Nanobody mutations at a hydroxylase surface

A phenylalanine flanked by two glycines marks this site on the Fe2OG dioxygenase domain of Bind_0236, a PKHD-type hydroxylase from Beijerinckia indica subsp. indica. The binder is a nanobody. All structures and outcomes here are computed from models of the interface, not measured.

Target sequence: TIFPPLFNRYDVGMGFGTHVDTAVRRNLDGSLRIRTDVSATLFLAGPEDYDGGELTIEDTYGTHSVRLPAGDLIIYPADSLHFVSPVTRGSRIASFFWIQS

Starting nanobody: EVQLLESGGGLVQAGDSLRLSCAASGRTDRILTMGWFRQAPGKEREFVAAIFGYNDTTYYADSVKGRFTISRDNAKNTVYLQMNSLKPEDTAIYYCAALVSGGPFNLLGEDAYDYWGQGTQVTVSS

A model of the two together, with the target as the first chain:
């Protein structure tokens, strides 16, 4: 089961502070509840379109910072600490969603 | 709780340099970003500079680029603003601010910052 995708655009100065994703999510009207086992980010802007804006994921084996090509998807455990560093140039556009496994 | 204490303000002449300090105390382990804003008489408070704590990436308002430098001393939870080539238009109360929120943010906007210092006056005479 996939929670309906959300979209964001980060302009210069914008980012997302360190967090883990919520363990259970509901849509706005409450008709769907889903356990968030896996977090997903689909990159919609290419790495040439912006600077900064790196998705950084921390796990027991280290830290992974990524700015993948447009159309690429990364998945990671929803309980992983992660953040998006502030954009320094251009705009970061991505879709993010959650998967119950 | 986070408490912020600015210091280093004063009266200087155009062309001079001045270094502001902002010491953070309390629950500083959650600070993601520290920044400086300023407010001139009769104007809205405006962004000056910020430093992102994870990787020390810095951000500057266009009006201060090349003249001001923000830096951080992680051991002391202190952020500095080195202000060179000061101009009369730099006259303002300078505020230190800290962002601790784990959600989305825009570090250029004052609304993103959770804690504020009392401000320190910088006056640049011609």
């Amino acid at each position: 089961t996939i929670f309906p995708p959300l979209f964001n655009r980060y302009d210069v100065g914008m980012g997302f502070g360190t967090h883990v994703d919520t363990a259970v999510r509901r849509n706005l009207d409450g008709s769907l509840r889903i356990r968030t086992d896996v977090s997903a980010t689909l990159f919609l802007a290419g790495p040439e379109d912006y600077d900064g804006g790196e998705l950084t994921i921390e796990d027991t084996y280290g830290t992974h910072s990524v700015r993948l090509p447009a159309g690429d998807l990364i998945i990671y455990p929803a309980d992983s600490l992660h953040f998006v560093s502030p954009v320094t140039r251009g705009s970061r556009i991505a879709s993010f969603f959650w998967i119950q496994s | 709780e986070v408490q912020l204490l600015e210091s280093g303000g004063g009266l200087v002449q155009a062309g001079d340099s001045l270094r502001l300090s902002c010491a953070a105390s309390g629950r500083t382990d959650r600070i993601l970003t520290m920044g400086w804003f300023r407010q001139a008489p009769g104007k809205e408070r405006e962004f000056v500079a910020a430093i992102f704590g994870y990787n020390d990436t810095t951000y500057y308002a266009d009006s201060v680029k090349g003249r001001f430098t923000i830096s951080r001393d992680n051991a002391k939870n202190t952020v500095y603003l080195q202000m060179n080539s000061l101009k009369p238009e730099d006259t303002a109360i300078y505020y230190c601010a800290a962002l601790v929120s784990g959600g989305p943010f825009n570090l250029l906007g004052e609304d993103a910052y959770d804690y504020w210092g009392q401000g320190t006056q910088v006056t640049v005479s011609s």

Residues are numbered sequentially along each chain, without an antibody scheme. At the start, the binder's CDR3 runs along target V12 to G17, forming backbone hydrogen bonds with G13, G15 and G17, while CDR2 covers target T56, F83, S85, P86 and T88. Each variant is compared with the baseline, the best design so far, and every mutation is in the binder.

1. Q: Do N55→R and N106→S bring stronger predicted binding than the baseline? A: No, predicted binding weakens. N55 in CDR2 has no lasting target contact, while N106 in CDR3 rests against target M14. The shorter serine may cover that methionine less well, but the variant has no reliable pose in which to check. Neither mutation is kept.

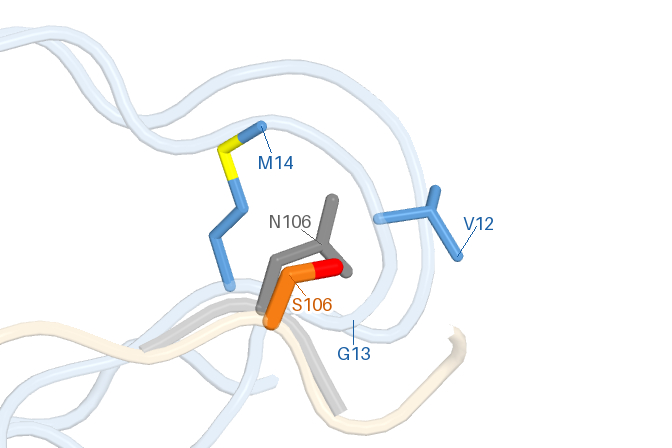
N106→S near target V12, G13 and M14, with the old side chain gray, the new one orange and target residues blue. In every panel, a dashed line is a polar contact in that particular model; only those that persist from model to model count as bonds in the text.

2. Q: Do S101→T, G102→V and G103→T weaken or strengthen the modelled grip? A: They weaken it greatly. In CDR3, S101 and G102 only graze the target around G17, but G103 bonds to that residue backbone to backbone. Three consecutive beta-branched residues may deny the loop the shape this requires. The model cannot place the variant with confidence, and it is dropped.

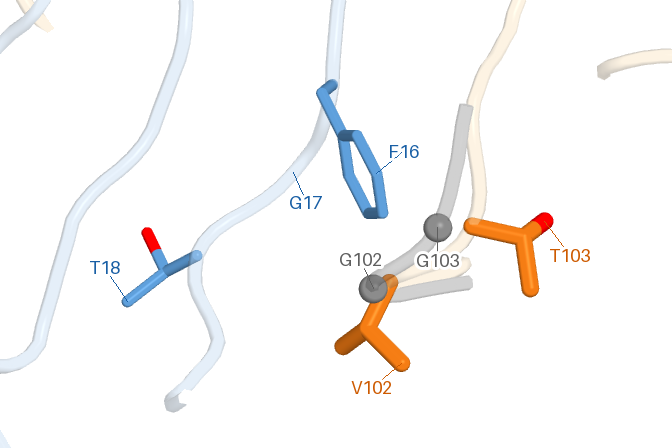
G103→T and G102→V near target F16, G17 and T18.

3. Q: Are F52→Y, G102→V and N106→K likely to improve, impair or maintain binding? A: They are predicted to impair it. F52 in CDR2 lies against target F83, S85 and P86, G102 skims G17 and T18, and N106 meets M14. No dependable pose emerges to separate the effects of the added hydroxyl, branch and charge. The starting design remains the baseline.

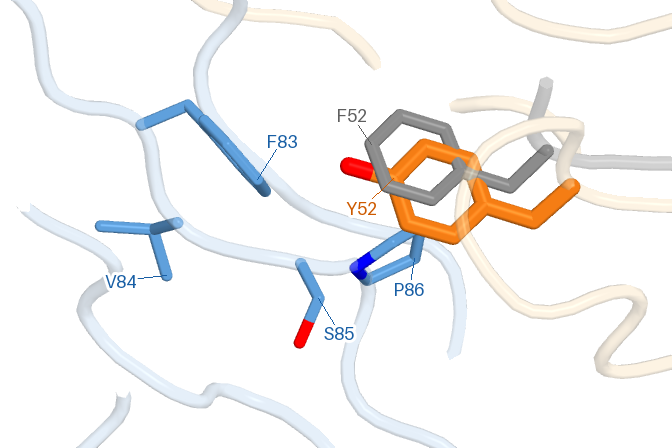
F52→Y beside target F83, V84, S85 and P86.

4. Q: Is predicted binding up, down or flat after L32→T and F105→I? A: About flat. Position 32 in CDR1 gives up a faint contact with target G17 and T18. I105 keeps the phenylalanine's backbone bond to target G15 and its packing against G15, F16, G17 and P86, although binder L108 slips off G13. An aromatic ring therefore seems dispensable at 105. With no gain, the variant is set aside.

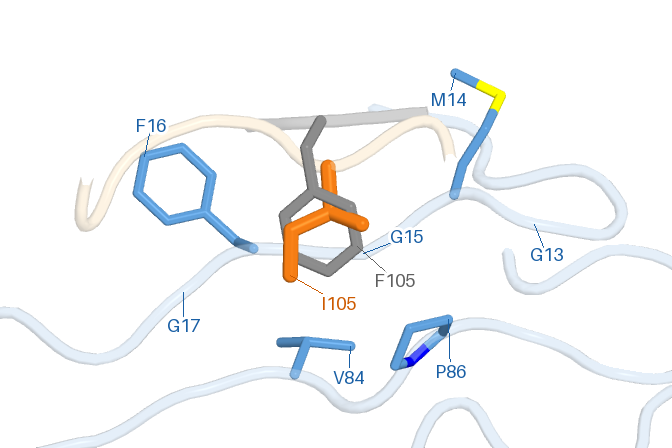
F105→I among target G15, F16, G17 and P86.

5. Q: Are F52→Y, Y54→G and P104→F expected to enhance or reduce affinity? A: They are expected to enhance it. Where the proline in CDR3 reaches only target F16, F104 spans Y10, M14 and F16, an aromatic and sulfur-bearing patch well suited to a phenyl ring. In CDR2, G54 gives up target T56 and F83, and Y52 retains only P86. Binder Y59 gains packing with target V12 and G13 and a hydrogen bond to the V87 backbone, while F105 loses its packing on G17 and L108 its packing on G13. The ring at 104 is a plausible cause, though it is not isolated. All three mutations enter the baseline.

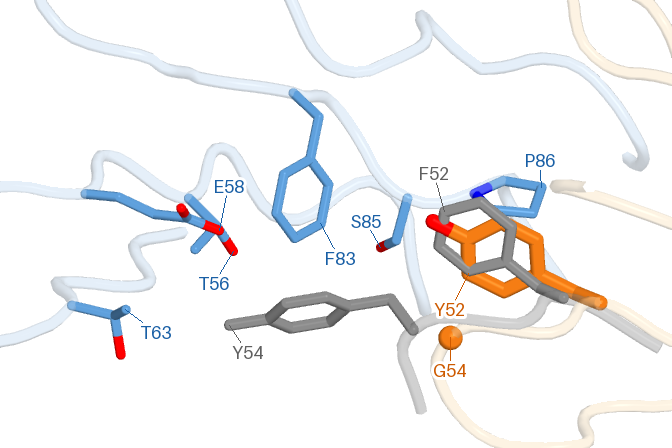
F52→Y and Y54→G near target T56, F83, S85 and P86.

6. Q: Would you expect N106→G and L108→Y to loosen the binder's hold? A: Yes, the predicted hold is much looser. Glycine removes the side chain that meets target M14, and tyrosine adds bulk where L108 only brushes V12 and G13. Either could unsettle this end of CDR3, but the pose is too uncertain to say. The baseline stands.

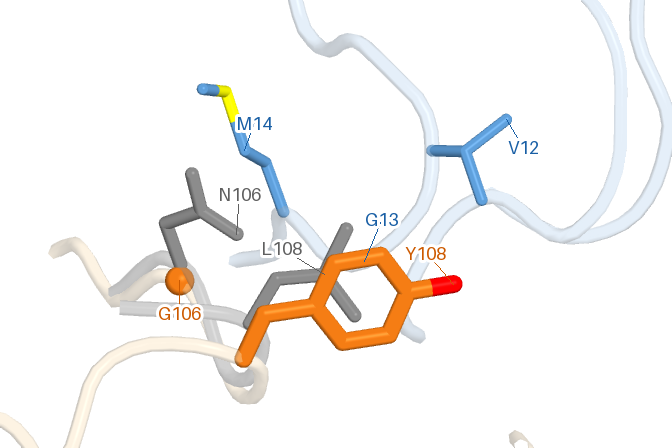
N106→G and L108→Y beside target V12, G13 and M14.

7. Q: Do Y59→R, N106→D and L107→T give stronger binding in the model? A: No, predicted binding is far weaker, with no trustworthy pose. Y59 packs against target V12, G13, P86 and T88 and hydrogen-bonds to the P86 and V87 backbone. L107 also covers P86 and pairs with the G13 backbone. Charged or polar replacements probably suit this largely nonpolar surface poorly, and D106 adds a charge by M14. None is kept.

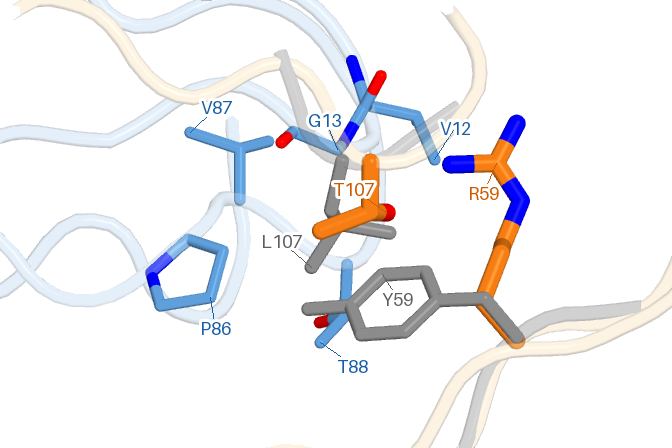
Y59→R and L107→T, laid onto the baseline's pose, near target V12, G13, P86, V87 and T88.

8. Q: Do L32→Y, G102→K and N106→T weaken or strengthen the computed grip? A: They weaken it sharply. L32 hardly reaches target G17, but in this baseline G102 forms a backbone bond with it. Larger residues at both positions might crowd that spot, while T106 alters the side chain facing M14. No clear pose tests the idea, and the variant is discarded.

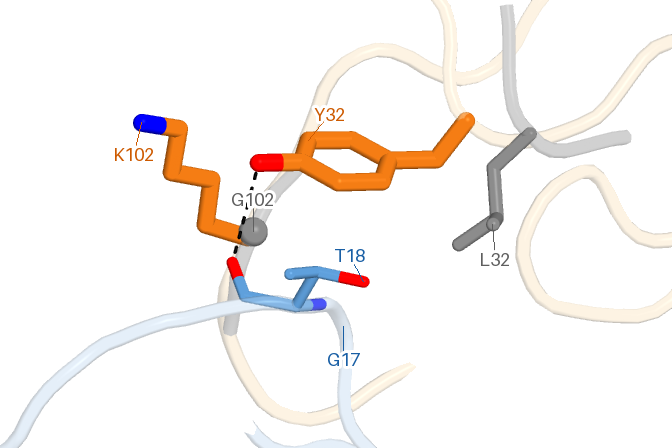
G102→K and L32→Y near target G17 and T18.

9. Q: Should Y59→R, F104→Y and F105→Q improve, impair or maintain binding? A: They are predicted to impair it severely. All three make a packing residue more polar: Y59 over target P86, F104 on the Y10, M14 and F16 patch, and F105 against G15, F16 and P86. Burying those polar groups may be costly, although the variant's placement is unresolved. The baseline is unchanged.

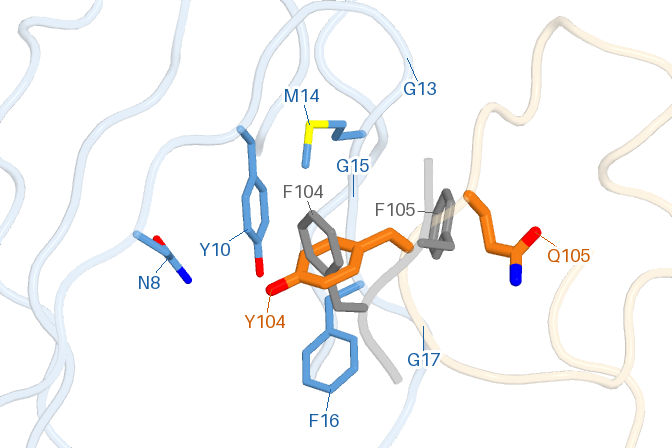
F105→Q and F104→Y near target Y10, M14, G15 and F16.

10. Q: Does modelled binding go up, down or stay flat after Y59→R, F105→P and N106→D? A: Far down, and no firm pose remains. Proline lacks an amide hydrogen and restricts the chain, so it could disrupt the backbone pairing of position 105 with target G15. R59 and D106 also recur from variant 7, so proline cannot take the blame alone. All three are dropped.

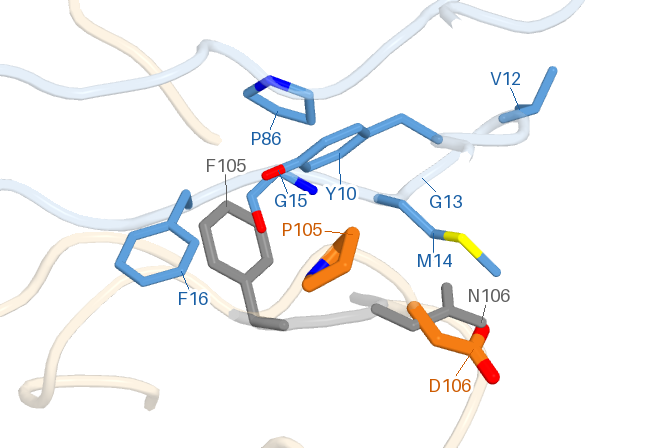
F105→P and N106→D, laid onto the baseline's pose, near target M14, G15, F16 and P86.

11. Q: Are F104→S and L107→I expected to raise or lower affinity? A: They are expected to lower it greatly. Serine is too small to cover target Y10, M14 and F16 as the ring does. Isoleucine stays hydrophobic but branches next to the backbone that bonds with target G13. Both explanations are inferences, since the model finds no convincing pose. F104 and L107 stay.

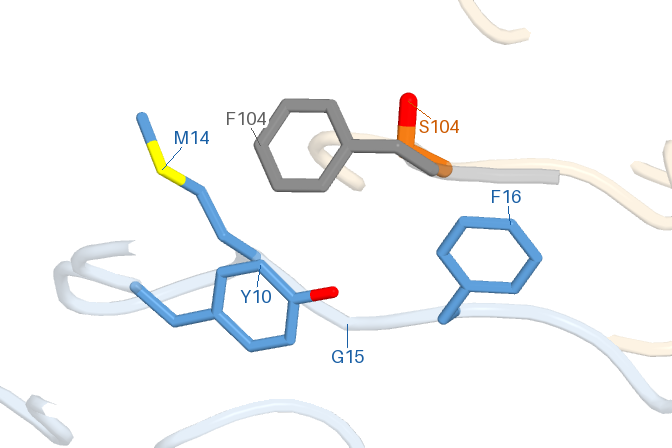
F104→S beside target Y10, M14, G15 and F16.

12. Q: Would you expect Y52→K, T57→S and G103→I to loosen the hold? A: Yes, the computed hold loosens markedly. Lysine replaces a ring resting on target P86, and serine trims a CDR2 residue that scarcely meets T88. As in variant 2, a branched residue displaces the glycine that bonds to target G17, hinting that 103 needs to stay small or flexible. The pose is unreliable, and nothing carries forward.

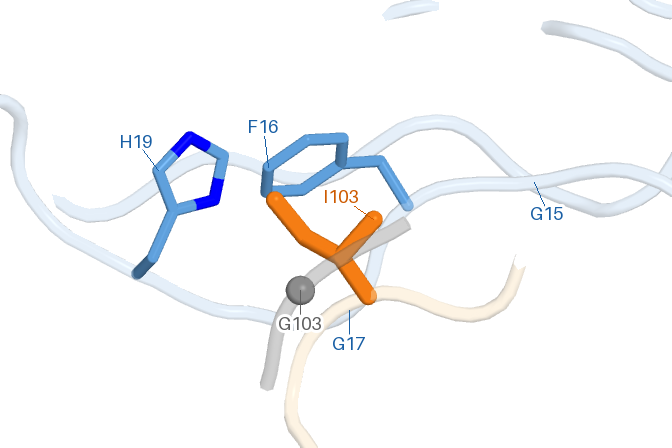
G103→I, laid onto the baseline's pose, near target G15, F16, G17 and H19.

13. Q: Do Y59→P, G102→F and F105→L strengthen predicted binding? A: No, it becomes much weaker, with no well-defined pose. Proline cannot supply the ring and hydroxyl that Y59 presents to target P86 and V87, and F102 adds bulk beside G17. Leucine at 105 seems the mildest change, given the isoleucine tolerated in variant 4. The baseline holds.

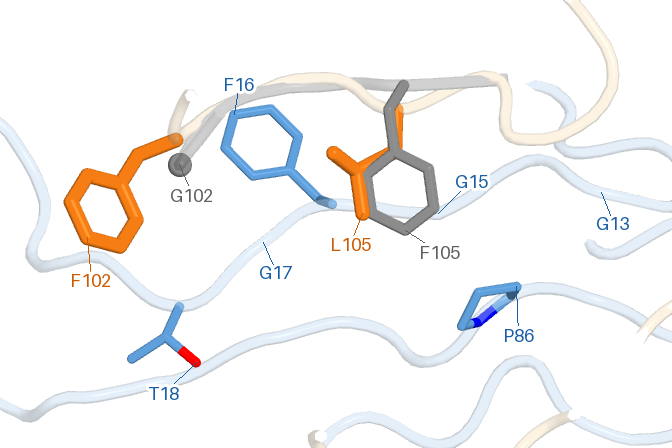
F105→L and G102→F near target G15, F16, G17, T18 and P86.

14. Q: Do Y59→W, F104→H and N106→G weaken or strengthen the predicted grip? A: They weaken it substantially. Both rings stay aromatic, but tryptophan is larger and lacks the hydroxyl near target P86 and V87, and histidine is more polar against Y10, M14 and F16. G106 also removes a side chain from M14. With the pose in doubt, these costs cannot be separated. The variant is rejected.

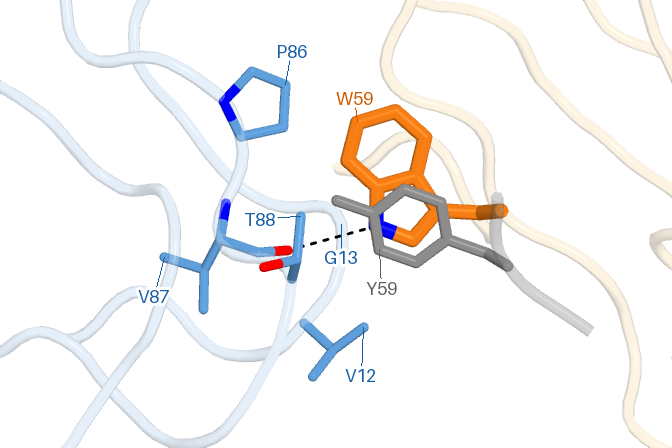
Y59→W among target V12, G13, P86, V87 and T88.

15. Q: Are F104→I, F105→T and N106→R likely to improve, impair or maintain binding? A: They are predicted to impair it heavily. Two neighboring rings that cover target F16 become smaller, branched residues, and a long, charged side chain arrives by M14. Lost nonpolar coverage is a reasonable guess, though no secure pose confirms it. None is retained.

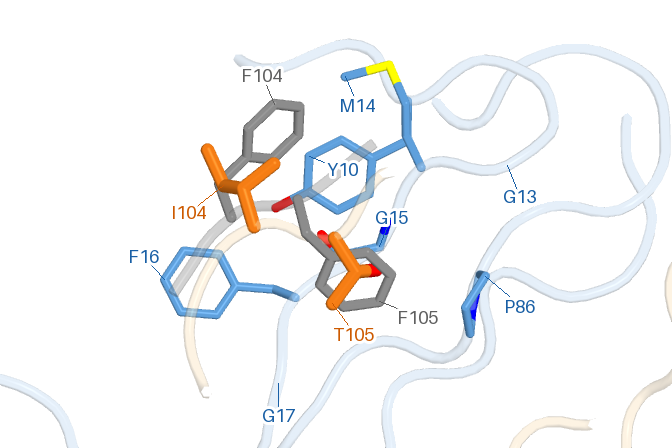
F105→T and F104→I near target Y10, M14, G15, F16 and P86.

16. Q: Is computed binding up, down or flat after G102→D and F105→Y? A: Up. D102 loses the glycine's backbone bond to target G17 and lightly touches F16, G17, T18 and H19. Y105 keeps the G15 backbone bond and its packing against G15 and F16, but leaves P86. These contacts do not explain the gain, although they suggest that the bond from 102 is expendable. Both mutations join the baseline.

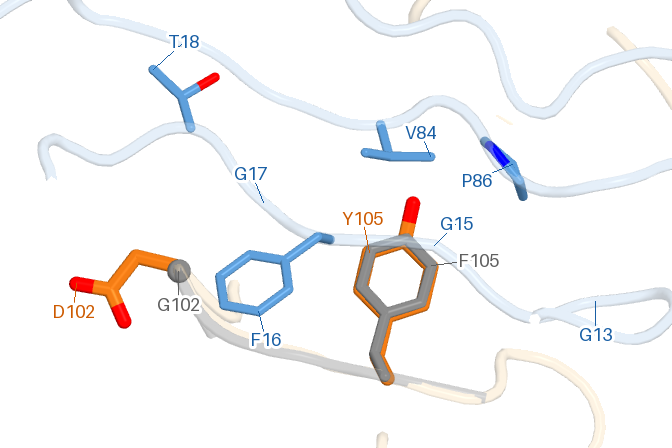
F105→Y and G102→D near target G15, F16, G17, T18 and P86.

17. Q: Are Y52→F and F104→G expected to enhance or reduce affinity? A: They are expected to reduce it greatly. F52 adds target F83 to the tyrosine's S85 and P86 contacts, and binder Y105 regains P86. However, G104 abandons target Y10 and M14 and only grazes G15 and F16, while binder Y59 loses V12 and its bond to V87. The missing ring at 104 is the likelier cause, though the reversal at 52 may contribute. Neither is kept.

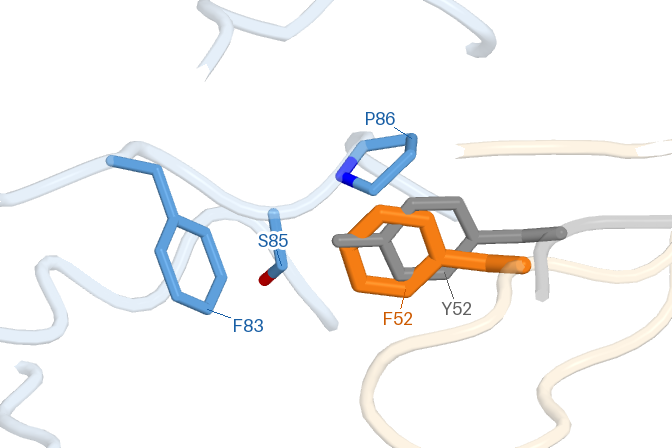
Y52→F beside target F83, S85 and P86.

18. Q: Would you expect T57→S, G109→K and D114→N to loosen the hold? A: No, the predicted hold tightens. S57 touches target T88 more lightly than threonine does, and CDR3 positions 109 and 114 make no sustained target contact before or after. The contacts offer no explanation; a more positive charge or altered loop behavior is only a possibility. All three carry forward.

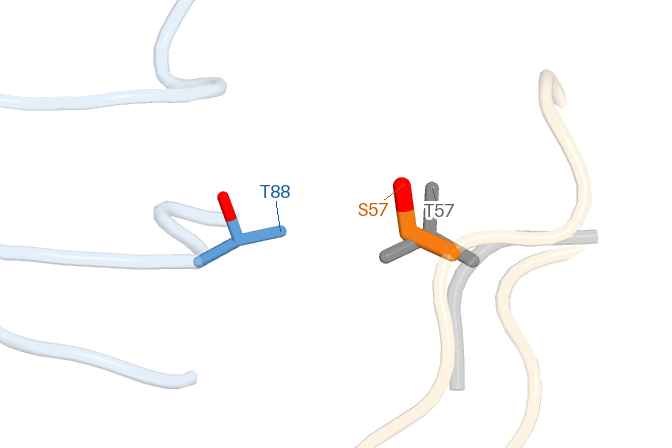
T57→S beside target T88.

Variant 18 is the best design overall, carrying F52→Y, Y54→G, T57→S, G102→D, P104→F, F105→Y, G109→K and D114→N. Its predicted binding is far better than the starting design's, with moderate confidence in the modelled interface.

Final nanobody: EVQLLESGGGLVQAGDSLRLSCAASGRTDRILTMGWFRQAPGKEREFVAAIYGGNDSTYYADSVKGRFTISRDNAKNTVYLQMNSLKPEDTAIYYCAALVSDGFYNLLKEDAYNYWGQGTQVTVSS

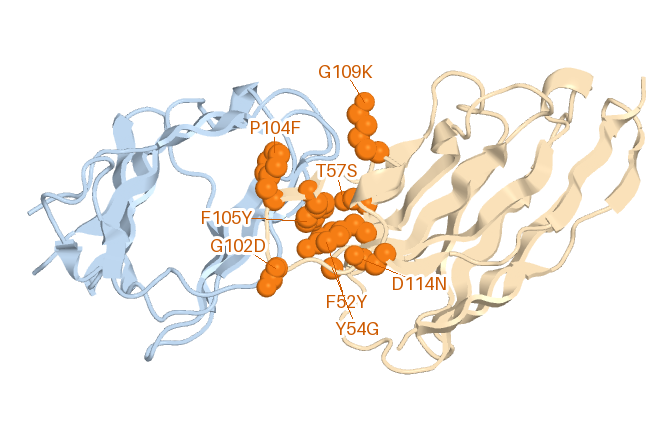
The final complex, with the target pale blue, the binder pale orange and side chains that differ from the start shown as orange spheres.

Against this target, the predictions favor a CDR3 that pairs its backbone with target G17, G15 and G13 through binder G103, Y105 and L107. They favor glycine at 103, phenylalanine at 104 over target Y10, M14 and F16, and a sizable ring or hydrophobic side chain at 105, tyrosine in the best design. Asparagine at 106 against target M14 and leucine at 107 against P86 are best retained. In CDR2, they favor tyrosine at 59, which bridges target V12 and G13 to P86, V87 and T88, and a ring at 52 over S85 and P86.

The models argue against branching at 103, shrinking or adding polarity to F104, placing proline or small polar residues at 105, and replacing Y59, N106 or L107. Because every variant combines mutations, these preferences are inferred from recurring patterns and remain unproven for any single residue.